# Nanobody design against the Xre family transcriptional regulator from Acetobacter pasteurianus

Target sequence: MKPLPPKSQRSLVKLGSDISVARRKRGFRLQDMSDATGFSIGALRRLEAGHPGSSIGMLCEVMRTLGEDNRLYNLIDISDDATGLALDTKKLPKRVRSSKDKFKDGF

Starting nanobody: DVQLQESGGGLVQAGGSLRLSCAASGSISSFIVMGWWRQAPGKEREFVARIFNRGSALLADSVKGRFTISIDSAENTLALQMNRLKPEDTAVYYCFALLDRMYWGQGTQVTVSS

Modelled complex:
């Protein structure tokens, strides 16, 4: 795995740490989560340490056991992406012309 | 307090099928995830399958394509359909459910003769 930029590493470490806290607050041992999901204790420890090689699928399953899977569903959510919406508006033409109809005639 | 009870185990010839059921004393729709582990004599426990409430199933590679896990809300049971059974599937099968903690059944023996 290529090294991540420092900010990306910090983000994964924070995510893993927050997952660990959320799990422990719910009274779930790592063994309980391992039993419920089928992932090994080692894999779950790596996720909670912010290891960049942890699969997004495992993250999704773990977040489901915590009742937090909607956060992934809404992570980007393009309907709420102000930057993306602004970029779409800048690219819209002032008016629409059917120049494609002329191309269908072979030109 | 939640209690889980497995049923449907028994002796079957290789290539045969069995259907395990796991009955819960509380509403099955309240669990976050349910599933099955198994343990053969002298071996460590092996993950078999789990299903999230209103979610997809995951099966271990060793049983994928042969086993199916499902929830029957009307009967308040978790089921494991086991097809094309092999002697290697011989084990005690334990049902589990996660809610506020892990709950386990007492196990049901499945024996597959060659």
């Amino acid at each position: 795995m290529k090294p991540l930029p420092p900010k990306s590493q910090r983000s994964l470490v924070k995510l893993g740490s927050d997952i660990s806290v959320a799990r422990r607050k719910r009274g779930f041992r790592l063994q309980d989560m391992s039993d419920a999901t089928g992932f090994s204790i080692g894999a779950l420890r790596r996720l909670e340490a912010g290891h960049p090689g942890s699969s997004i699928g495992m993250l999704c399953e773990v977040m489901r056991t915590l009742g937090e899977d909607n956060r992934l569903y809404n992570l980007i959510d393009i309907s709420d992406d102000a930057t993306g919406l602004a970029l779409d508006t800048k690219k819209l033409p002032k008016r629409v012309r059917s120049s494609k109809d002329k191309f269908k005639d072979g030109f | 307090d939640v209690q889980l009870q497995e049923s449907g185990g028994g002796l079957v010839q290789a290539g045969g099928s069995l259907r395990l059921s796991c009955a819960a004393s509380g509403s099955i729709s309240s669990f976050i995830v349910m599933g099955w582990w198994r343990q053969a004599p002298g071996k460590e426990r092996e993950f078999v399958a789990r299903i999230f409430n209103r979610g997809s199933a995951l099966l271990a590679d060793s049983v994928k394509g042969r086993f199916t896990i499902s929830i029957d809300s009307a009967e308040n049971t978790l089921a494991l359909q086991m097809n094309r059974l092999k002697p290697e599937d011989t084990a005690v099968y334990y049902c589990f459910a996660l809610l506020d903690r892990m709950y386990w059944g007492q196990g049901t023996q499945v024996t597959v003769s060659s």

All structures and binding outcomes described here were computed, and none was measured.

## p.Phe52Ile/p.Ser56Arg

The CDR2 mutant p.Phe52Ile/p.Ser56Arg scored far below the starting design. Binder Phe52 had rested against target Glu61, Arg64 and Thr65, while Ser56 only grazed Arg64. The mutant could not be placed reliably on the target. Losing the broad aromatic face and adding a positive charge near Arg64 were both plausible causes.

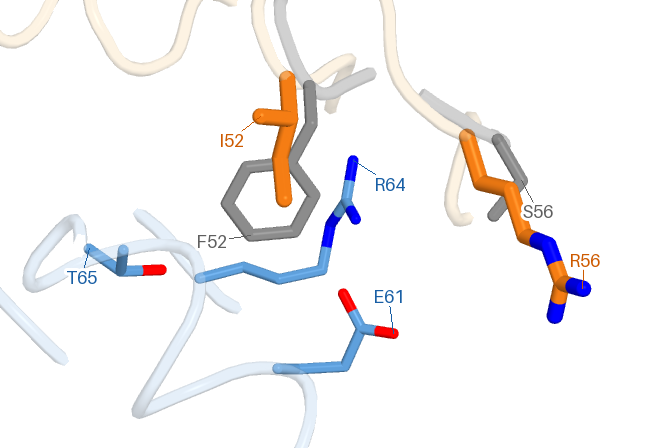
The p.Phe52Ile/p.Ser56Arg changes, with old side chains in gray, new ones in orange, and target Glu61, Arg64 and Thr65 in blue. Throughout, dashed lines are the polar contacts of just the one model drawn; the text counts only contacts that most of the models share.

## p.Val33Arg

In CDR1, p.Val33Arg brought a large predicted loss relative to the starting design. Binder Val33 had made only slight contact with target Ala36, and no dependable binding mode emerged with arginine. A long, charged side chain probably did not fit where the compact valine had sat.

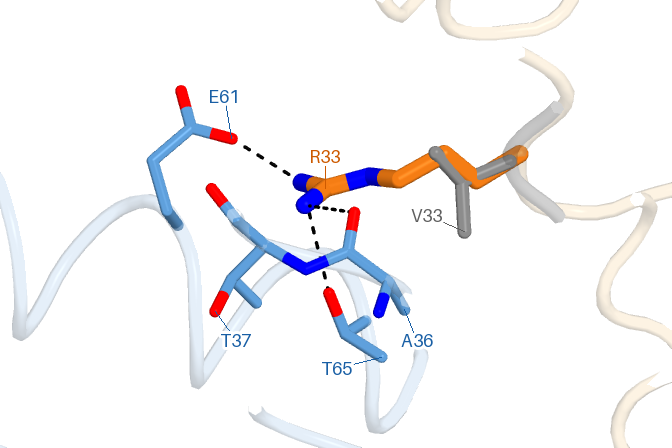
The p.Val33Arg change with target Ala36, Thr37, Glu61 and Thr65.

## p.Gly55Ile/p.Leu98Ile

Predicted binding was greatly reduced by p.Gly55Ile/p.Leu98Ile. In the starting design, CDR2 Gly55 lay at the edge of target Arg64, and CDR3 Leu98 nestled against target Phe28 and Ala36. The mutant's placement was uncertain. Isoleucine branches next to the backbone, so it may have strained the loop at 55, spoiled the hydrophobic fit at 98, or both.

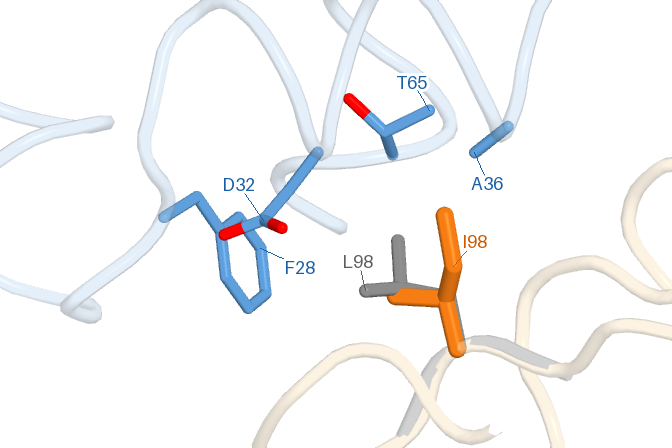
The p.Leu98Ile change, overlaid on the earlier design's pose, with target Phe28, Asp32, Ala36 and Thr65.

## p.Phe52Ser/p.Gly55Asn

The pair p.Phe52Ser/p.Gly55Asn was computed to be strongly unfavorable, and the starting design was kept. No trustworthy complex was obtained. Serine was probably too small and polar to cover target Glu61, Arg64 and Thr65 as binder Phe52 had. Replacing the flexible Gly55, near target Arg64, may have added to the cost.

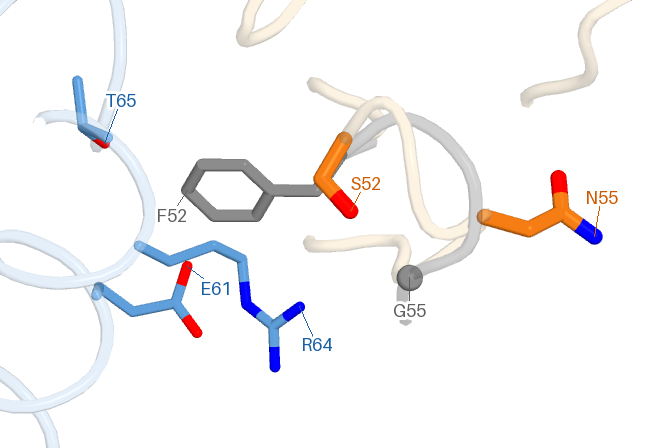
The p.Phe52Ser/p.Gly55Asn changes with target Glu61, Arg64 and Thr65.

## p.Phe96Tyr/p.Arg101Asp

Together, the CDR3 changes p.Phe96Tyr/p.Arg101Asp were expected to reduce affinity sharply. Binder Phe96 had pressed against target Asp35 and Ala36, whereas Arg101 merely brushed target Phe28. The new contacts could not be established. The added hydroxyl may have lacked room or a hydrogen-bond partner, and the charge reversal may have suited this acidic part of the target poorly.

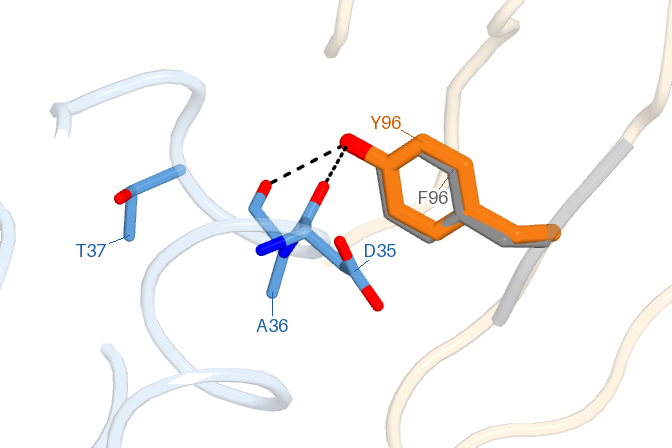
The p.Phe96Tyr change with target Asp35, Ala36 and Thr37.

## p.Ile32Gly/p.Asn53Tyr

The mutant p.Ile32Gly/p.Asn53Tyr scored below the starting design. Glycine removed the CDR1 side chain that had leaned on target Thr65, and tyrosine added bulk at a CDR2 position in marginal contact with target Arg64. Lost packing, a looser loop or crowding could each have contributed, but the modelled complex was too uncertain to tell.

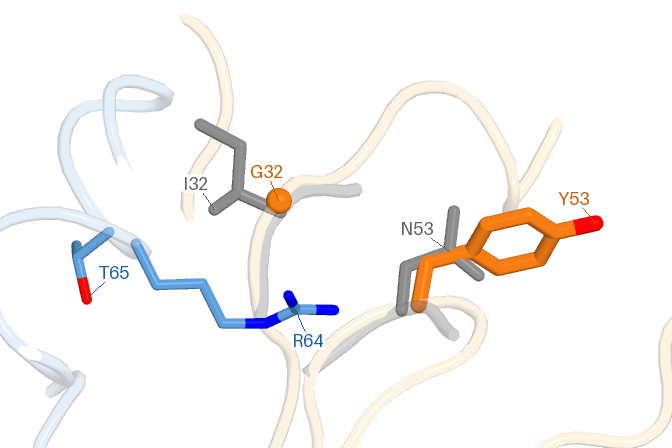
The p.Ile32Gly/p.Asn53Tyr changes with target Arg64 and Thr65.

## p.Asp100Met/p.Arg101Ile

A large predicted loss followed p.Asp100Met/p.Arg101Ile. Both CDR3 residues had been peripheral, with Asp100 skimming target Arg26 and Phe28, and Arg101 skimming Phe28. Such faint contacts did not explain the result, and the mutant had no reliable bound structure. The charged pair may have helped to shape the loop or keep it solvated.

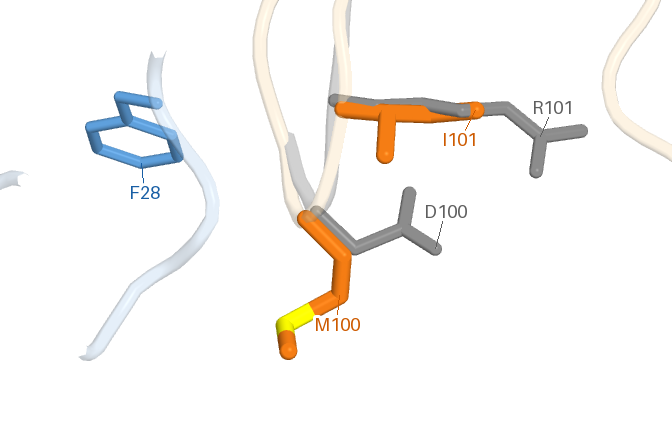
The p.Asp100Met/p.Arg101Ile changes with target Phe28.

## p.Arg54Asp

With p.Arg54Asp, predicted binding was improved over the starting design. Binder Arg54 in CDR2 had just reached target Arg64, putting like charges close together. Asp54 formed a salt bridge with that arginine, so the gain probably came from turning repulsion into attraction. This mutant became the best design so far.

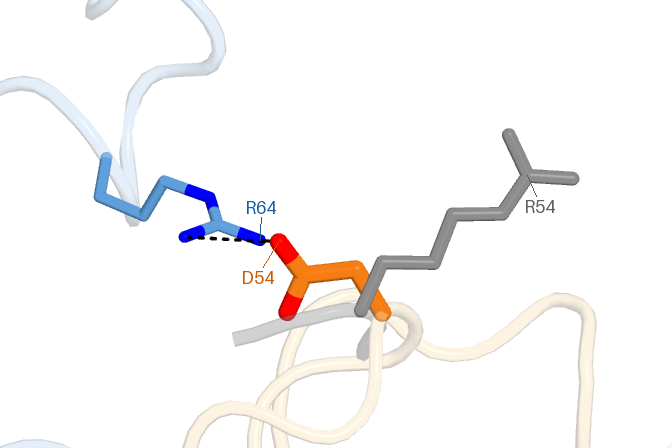
The p.Arg54Asp change with target Arg64.

## p.Phe96Leu

Made on the Asp54 design, p.Phe96Leu was computed to be strongly unfavorable and was dropped. In that design, the ring of binder Phe96 lay against target Ala36, but with leucine the binder's position became uncertain. Hydrophobicity alone appeared insufficient here. A flat ring may cover the shallow surface around an alanine better than a smaller, branched side chain.

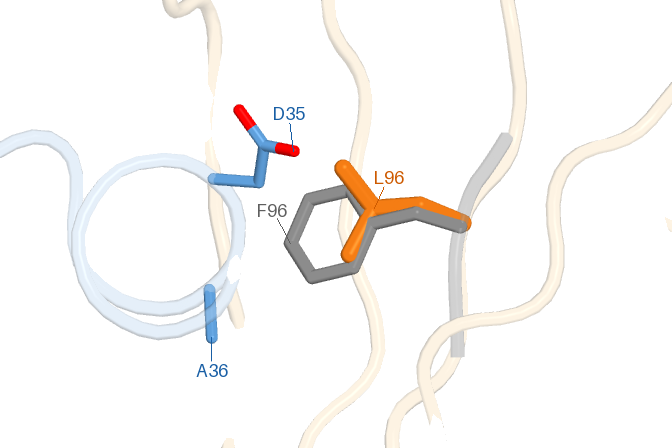
The p.Phe96Leu change with target Asp35 and Ala36.

## p.Ile32Gln/p.Met102Arg

The mutant p.Ile32Gln/p.Met102Arg scored far below the best design so far. Binder Ile32 had contacted target Thr65, and CDR3 Met102 had stretched across target Asp32, Asp35 and Ala36. Although arginine might seem a match for those aspartates, no convincing complex resulted. It may have been too bulky, or the polar glutamine may have been a poor substitute beside Thr65.

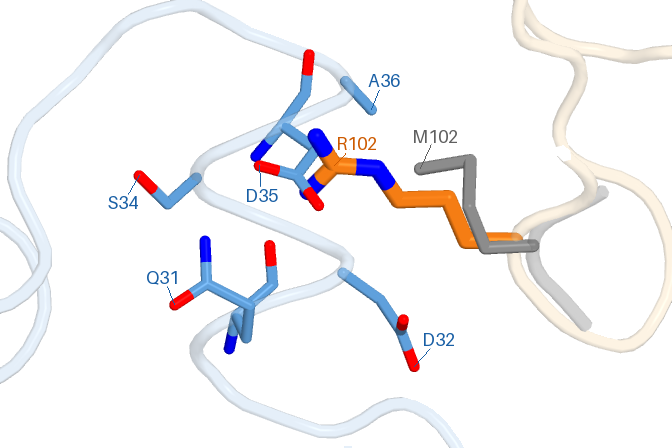
The p.Met102Arg change, overlaid on the earlier design's pose, with target Gln31, Asp32, Ser34, Asp35 and Ala36.

## p.Arg50Asn/p.Leu98Asn

Introducing p.Arg50Asn/p.Leu98Asn was expected to reduce affinity greatly. CDR2 Arg50 had formed a salt bridge with target Glu61, and binder Leu98 had given target Phe28 a nonpolar partner. Asparagine, short, neutral and polar, seemed ill suited to either role. The mutant's contacts were unresolved, and the loss could not be assigned to one change.

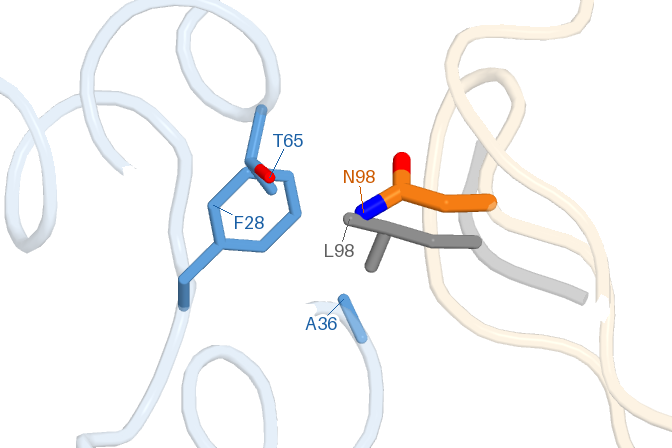
The p.Leu98Asn change with target Phe28, Ala36 and Thr65.

## p.Asn53Lys/p.Leu58Gly

The CDR2 pair p.Asn53Lys/p.Leu58Gly gave a predicted gain. Binder Asn53 had lightly touched target Arg64, as Leu58 had target Thr37 and Glu61, and neither new residue kept a consistent contact. Elsewhere, binder Phe96 gained packing against target Asp35. Trimming the leucine may have let the binder settle differently, but the contacts gave no clear explanation and neither change was tested alone. Both joined Asp54 in the best design so far.

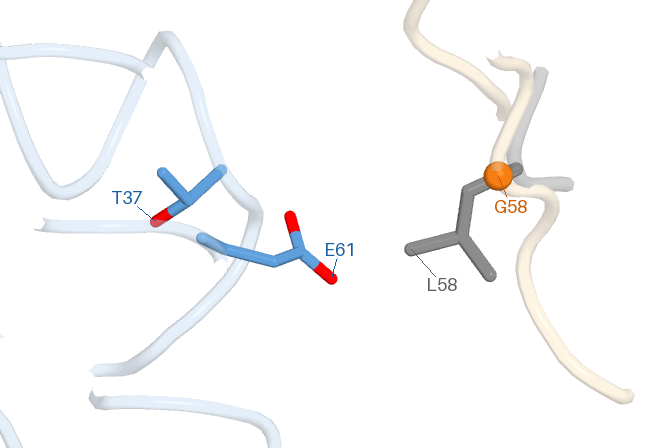
The p.Leu58Gly change with target Thr37 and Glu61.

## p.Arg50Asp

Against the updated design, p.Arg50Asp produced a large predicted loss. It removed the binder's salt-bridge partner for target Glu61 and put a negative charge in its place. The complex could not be modelled with confidence, but lost attraction and new repulsion were the likely causes. An acid had suited binder position 54, which faced an arginine, so the preferred charge apparently varied within CDR2.

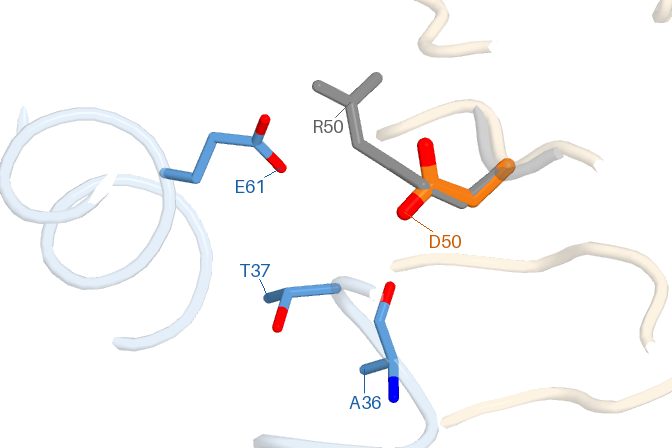
The p.Arg50Asp change, overlaid on the earlier design's pose, with target Ala36, Thr37 and Glu61.

## p.Leu98Val

Predicted binding was greatly reduced by p.Leu98Val. Binder Leu98 had reached target Phe28, whereas the valine mutant found no reliable placement. Valine is also hydrophobic, but it is shorter and branches closer to the backbone. This single change suggested that leucine's reach and shape mattered, in keeping with the losses in the double mutants carrying isoleucine or asparagine here.

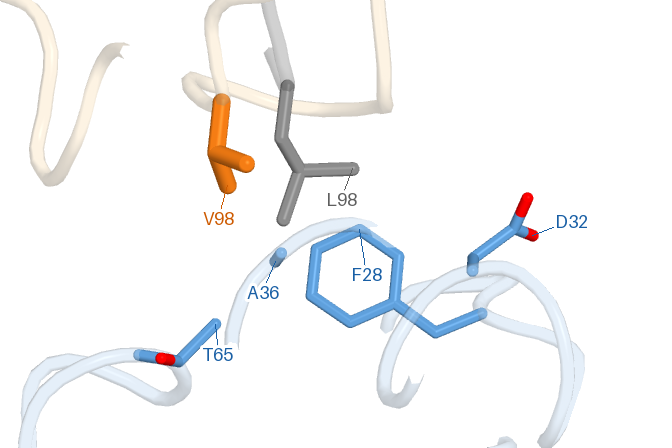
The p.Leu98Val change with target Phe28, Asp32, Ala36 and Thr65.

## p.Ser56Asp/p.Met102Thr

The combination p.Ser56Asp/p.Met102Thr was expected to enhance affinity. Where binder Ser56 had only grazed target Arg64, Asp56 formed a salt bridge alongside that of Asp54. Binder Met102 had lain across target Asp32, Asp35 and Ala36. Thr102 stayed against Asp35, hydrogen-bonded to both aspartates and also made a backbone hydrogen bond with Asp32.

Framework Trp37 gained contact with target Gly38, while binder Ile32 lost its packing against target Thr65 and framework Arg45 lost its salt bridge to target Asp35. The new polar interactions probably outweighed these losses, though each change's share was unknown. Both were carried forward in the best design so far.

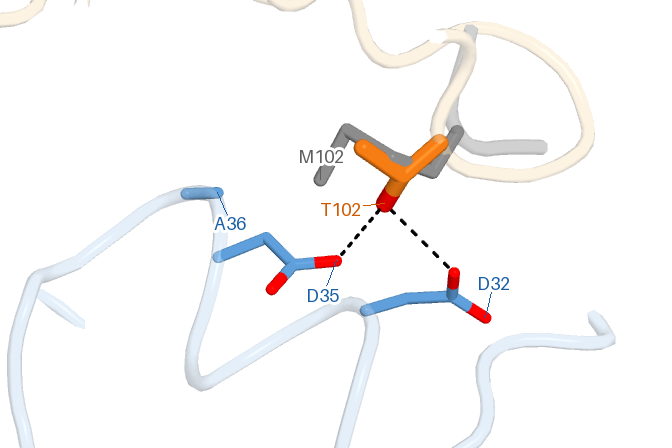
The p.Met102Thr change with target Asp32, Asp35 and Ala36.

## p.Leu99Trp

After p.Leu99Trp, predicted binding was essentially unchanged. Leucine and tryptophan alike made only glancing contact with target Phe28, so the larger CDR3 side chain apparently buried little extra surface. The salt bridge from binder Arg45 to target Asp35 returned without evident benefit, and the change was not kept.

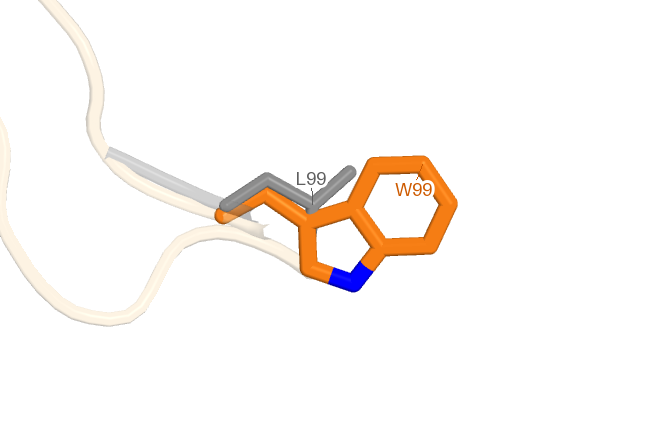
The p.Leu99Trp change, with no target residue near enough to be drawn.

## p.Phe52Tyr/p.Gly58Val

The mutant p.Phe52Tyr/p.Gly58Val scored below the best design so far. Binder Phe52 had rested on target Arg64 and Thr65. Tyr52 remained against Arg64 and hydrogen-bonded to target Glu61 and Thr65, while Val58 just reached Glu61. Binder Ile32 regained Thr65, and Arg50 lay against target Thr37 and hydrogen-bonded to its backbone, but Thr102 lost its hydrogen bond to target Asp35.

With so much added, the contacts did not readily explain the loss. Burying a hydroxyl may have cost more than its bonds repaid, or a side chain at 58 may have shifted the binder.

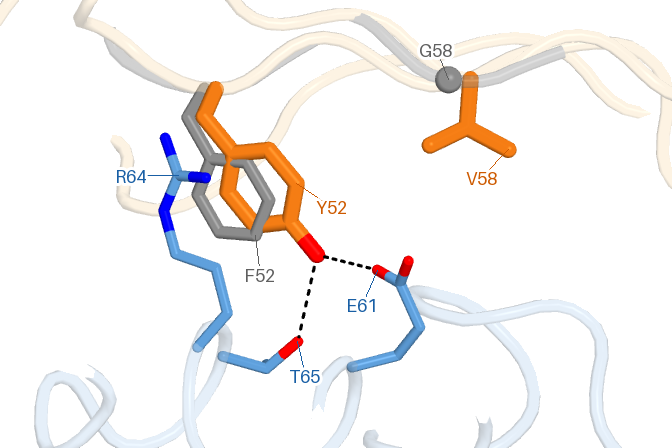
The p.Phe52Tyr/p.Gly58Val changes with target Glu61, Arg64 and Thr65.

## p.Phe52Ile/p.Leu99Phe

Combining p.Phe52Ile/p.Leu99Phe was computed to be unfavorable. Binder Ile52 kept phenylalanine's contact with target Arg64 but not with Thr65, and both Asp54 and Asp56 lost their salt bridges to Arg64. Phe99, like leucine, hardly engaged target Phe28. Binder Val33 gained contact with target Ala36, and Arg50 hydrogen-bonded to the Ala36 backbone and met target Thr37, but these did not compensate.

Since position 99 had tolerated tryptophan, Ile52 was the likelier cause, although it was not isolated. The Phe52 ring may have held Arg64 within reach of the aspartates.

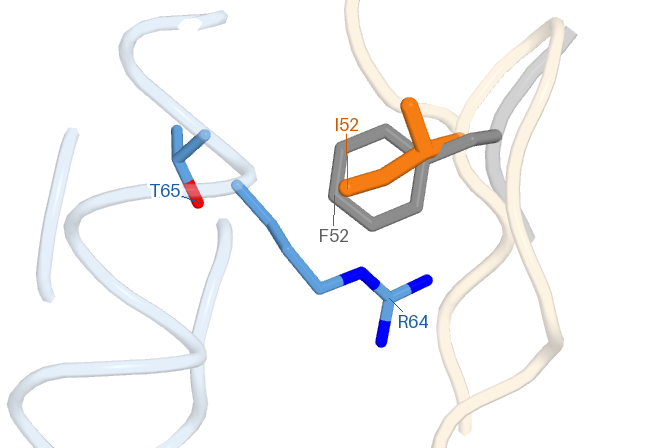
The p.Phe52Ile change with target Arg64 and Thr65.

## p.Asn53Lys/p.Arg54Asp/p.Ser56Asp/p.Leu58Gly/p.Met102Thr

The best design overall carried these five changes. It scored far above the starting design, and its interface was predicted with confidence.

Final nanobody: DVQLQESGGGLVQAGGSLRLSCAASGSISSFIVMGWWRQAPGKEREFVARIFKDGDAGLADSVKGRFTISIDSAENTLALQMNRLKPEDTAVYYCFALLDRTYWGQGTQVTVSS

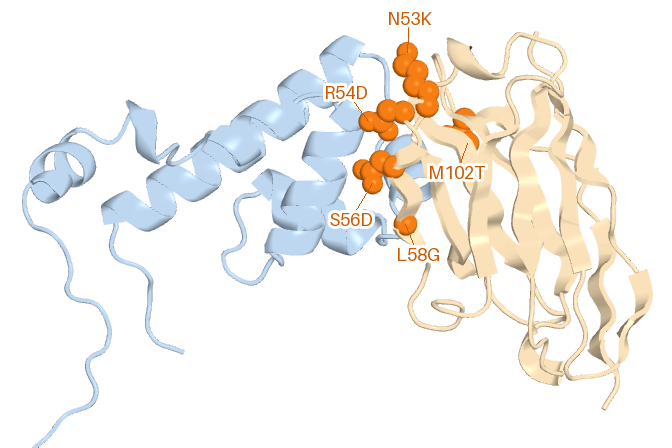
The final complex, with the target in pale blue, the binder in pale orange and side chains that differ from the start as orange spheres.

## What the predictions favored

Around target Glu61, Arg64 and Thr65, the predictions favored charges matched residue by residue: binder Arg50 for Glu61, and Asp54 and Asp56 for Arg64, with Phe52 covering Arg64 and Thr65. Lys53 and Gly58 were favored as a pair despite making no lasting contact.

From target Phe28 to Gly38, close fit appeared to matter most. Binder Leu98 met Phe28, Phe96 covered Asp35 and Ala36, and the small, polar Thr102, which arrived together with Asp56, hydrogen-bonded to Asp32 and Asp35. Framework aromatics, never varied, completed this surface. Trp37 hydrogen-bonded to the backbone of target Asp35 and lay against Asp35 and Gly38, Phe47 met target Thr37 and Gly38, and Trp104 rested on Asp35.

Single changes argued against an acid at binder position 50, arginine at 33, leucine at 96 and valine at 98, and extra bulk at 99 offered no predicted benefit. Paired changes argued, less conclusively, against replacing Phe52, Gly55 or Ile32, putting arginine at 56 or 102, and making 100 and 101 hydrophobic. Overall, the predictions favored keeping Phe52, Phe96 and Leu98 intact and placing short polar side chains beside the target's charged residues.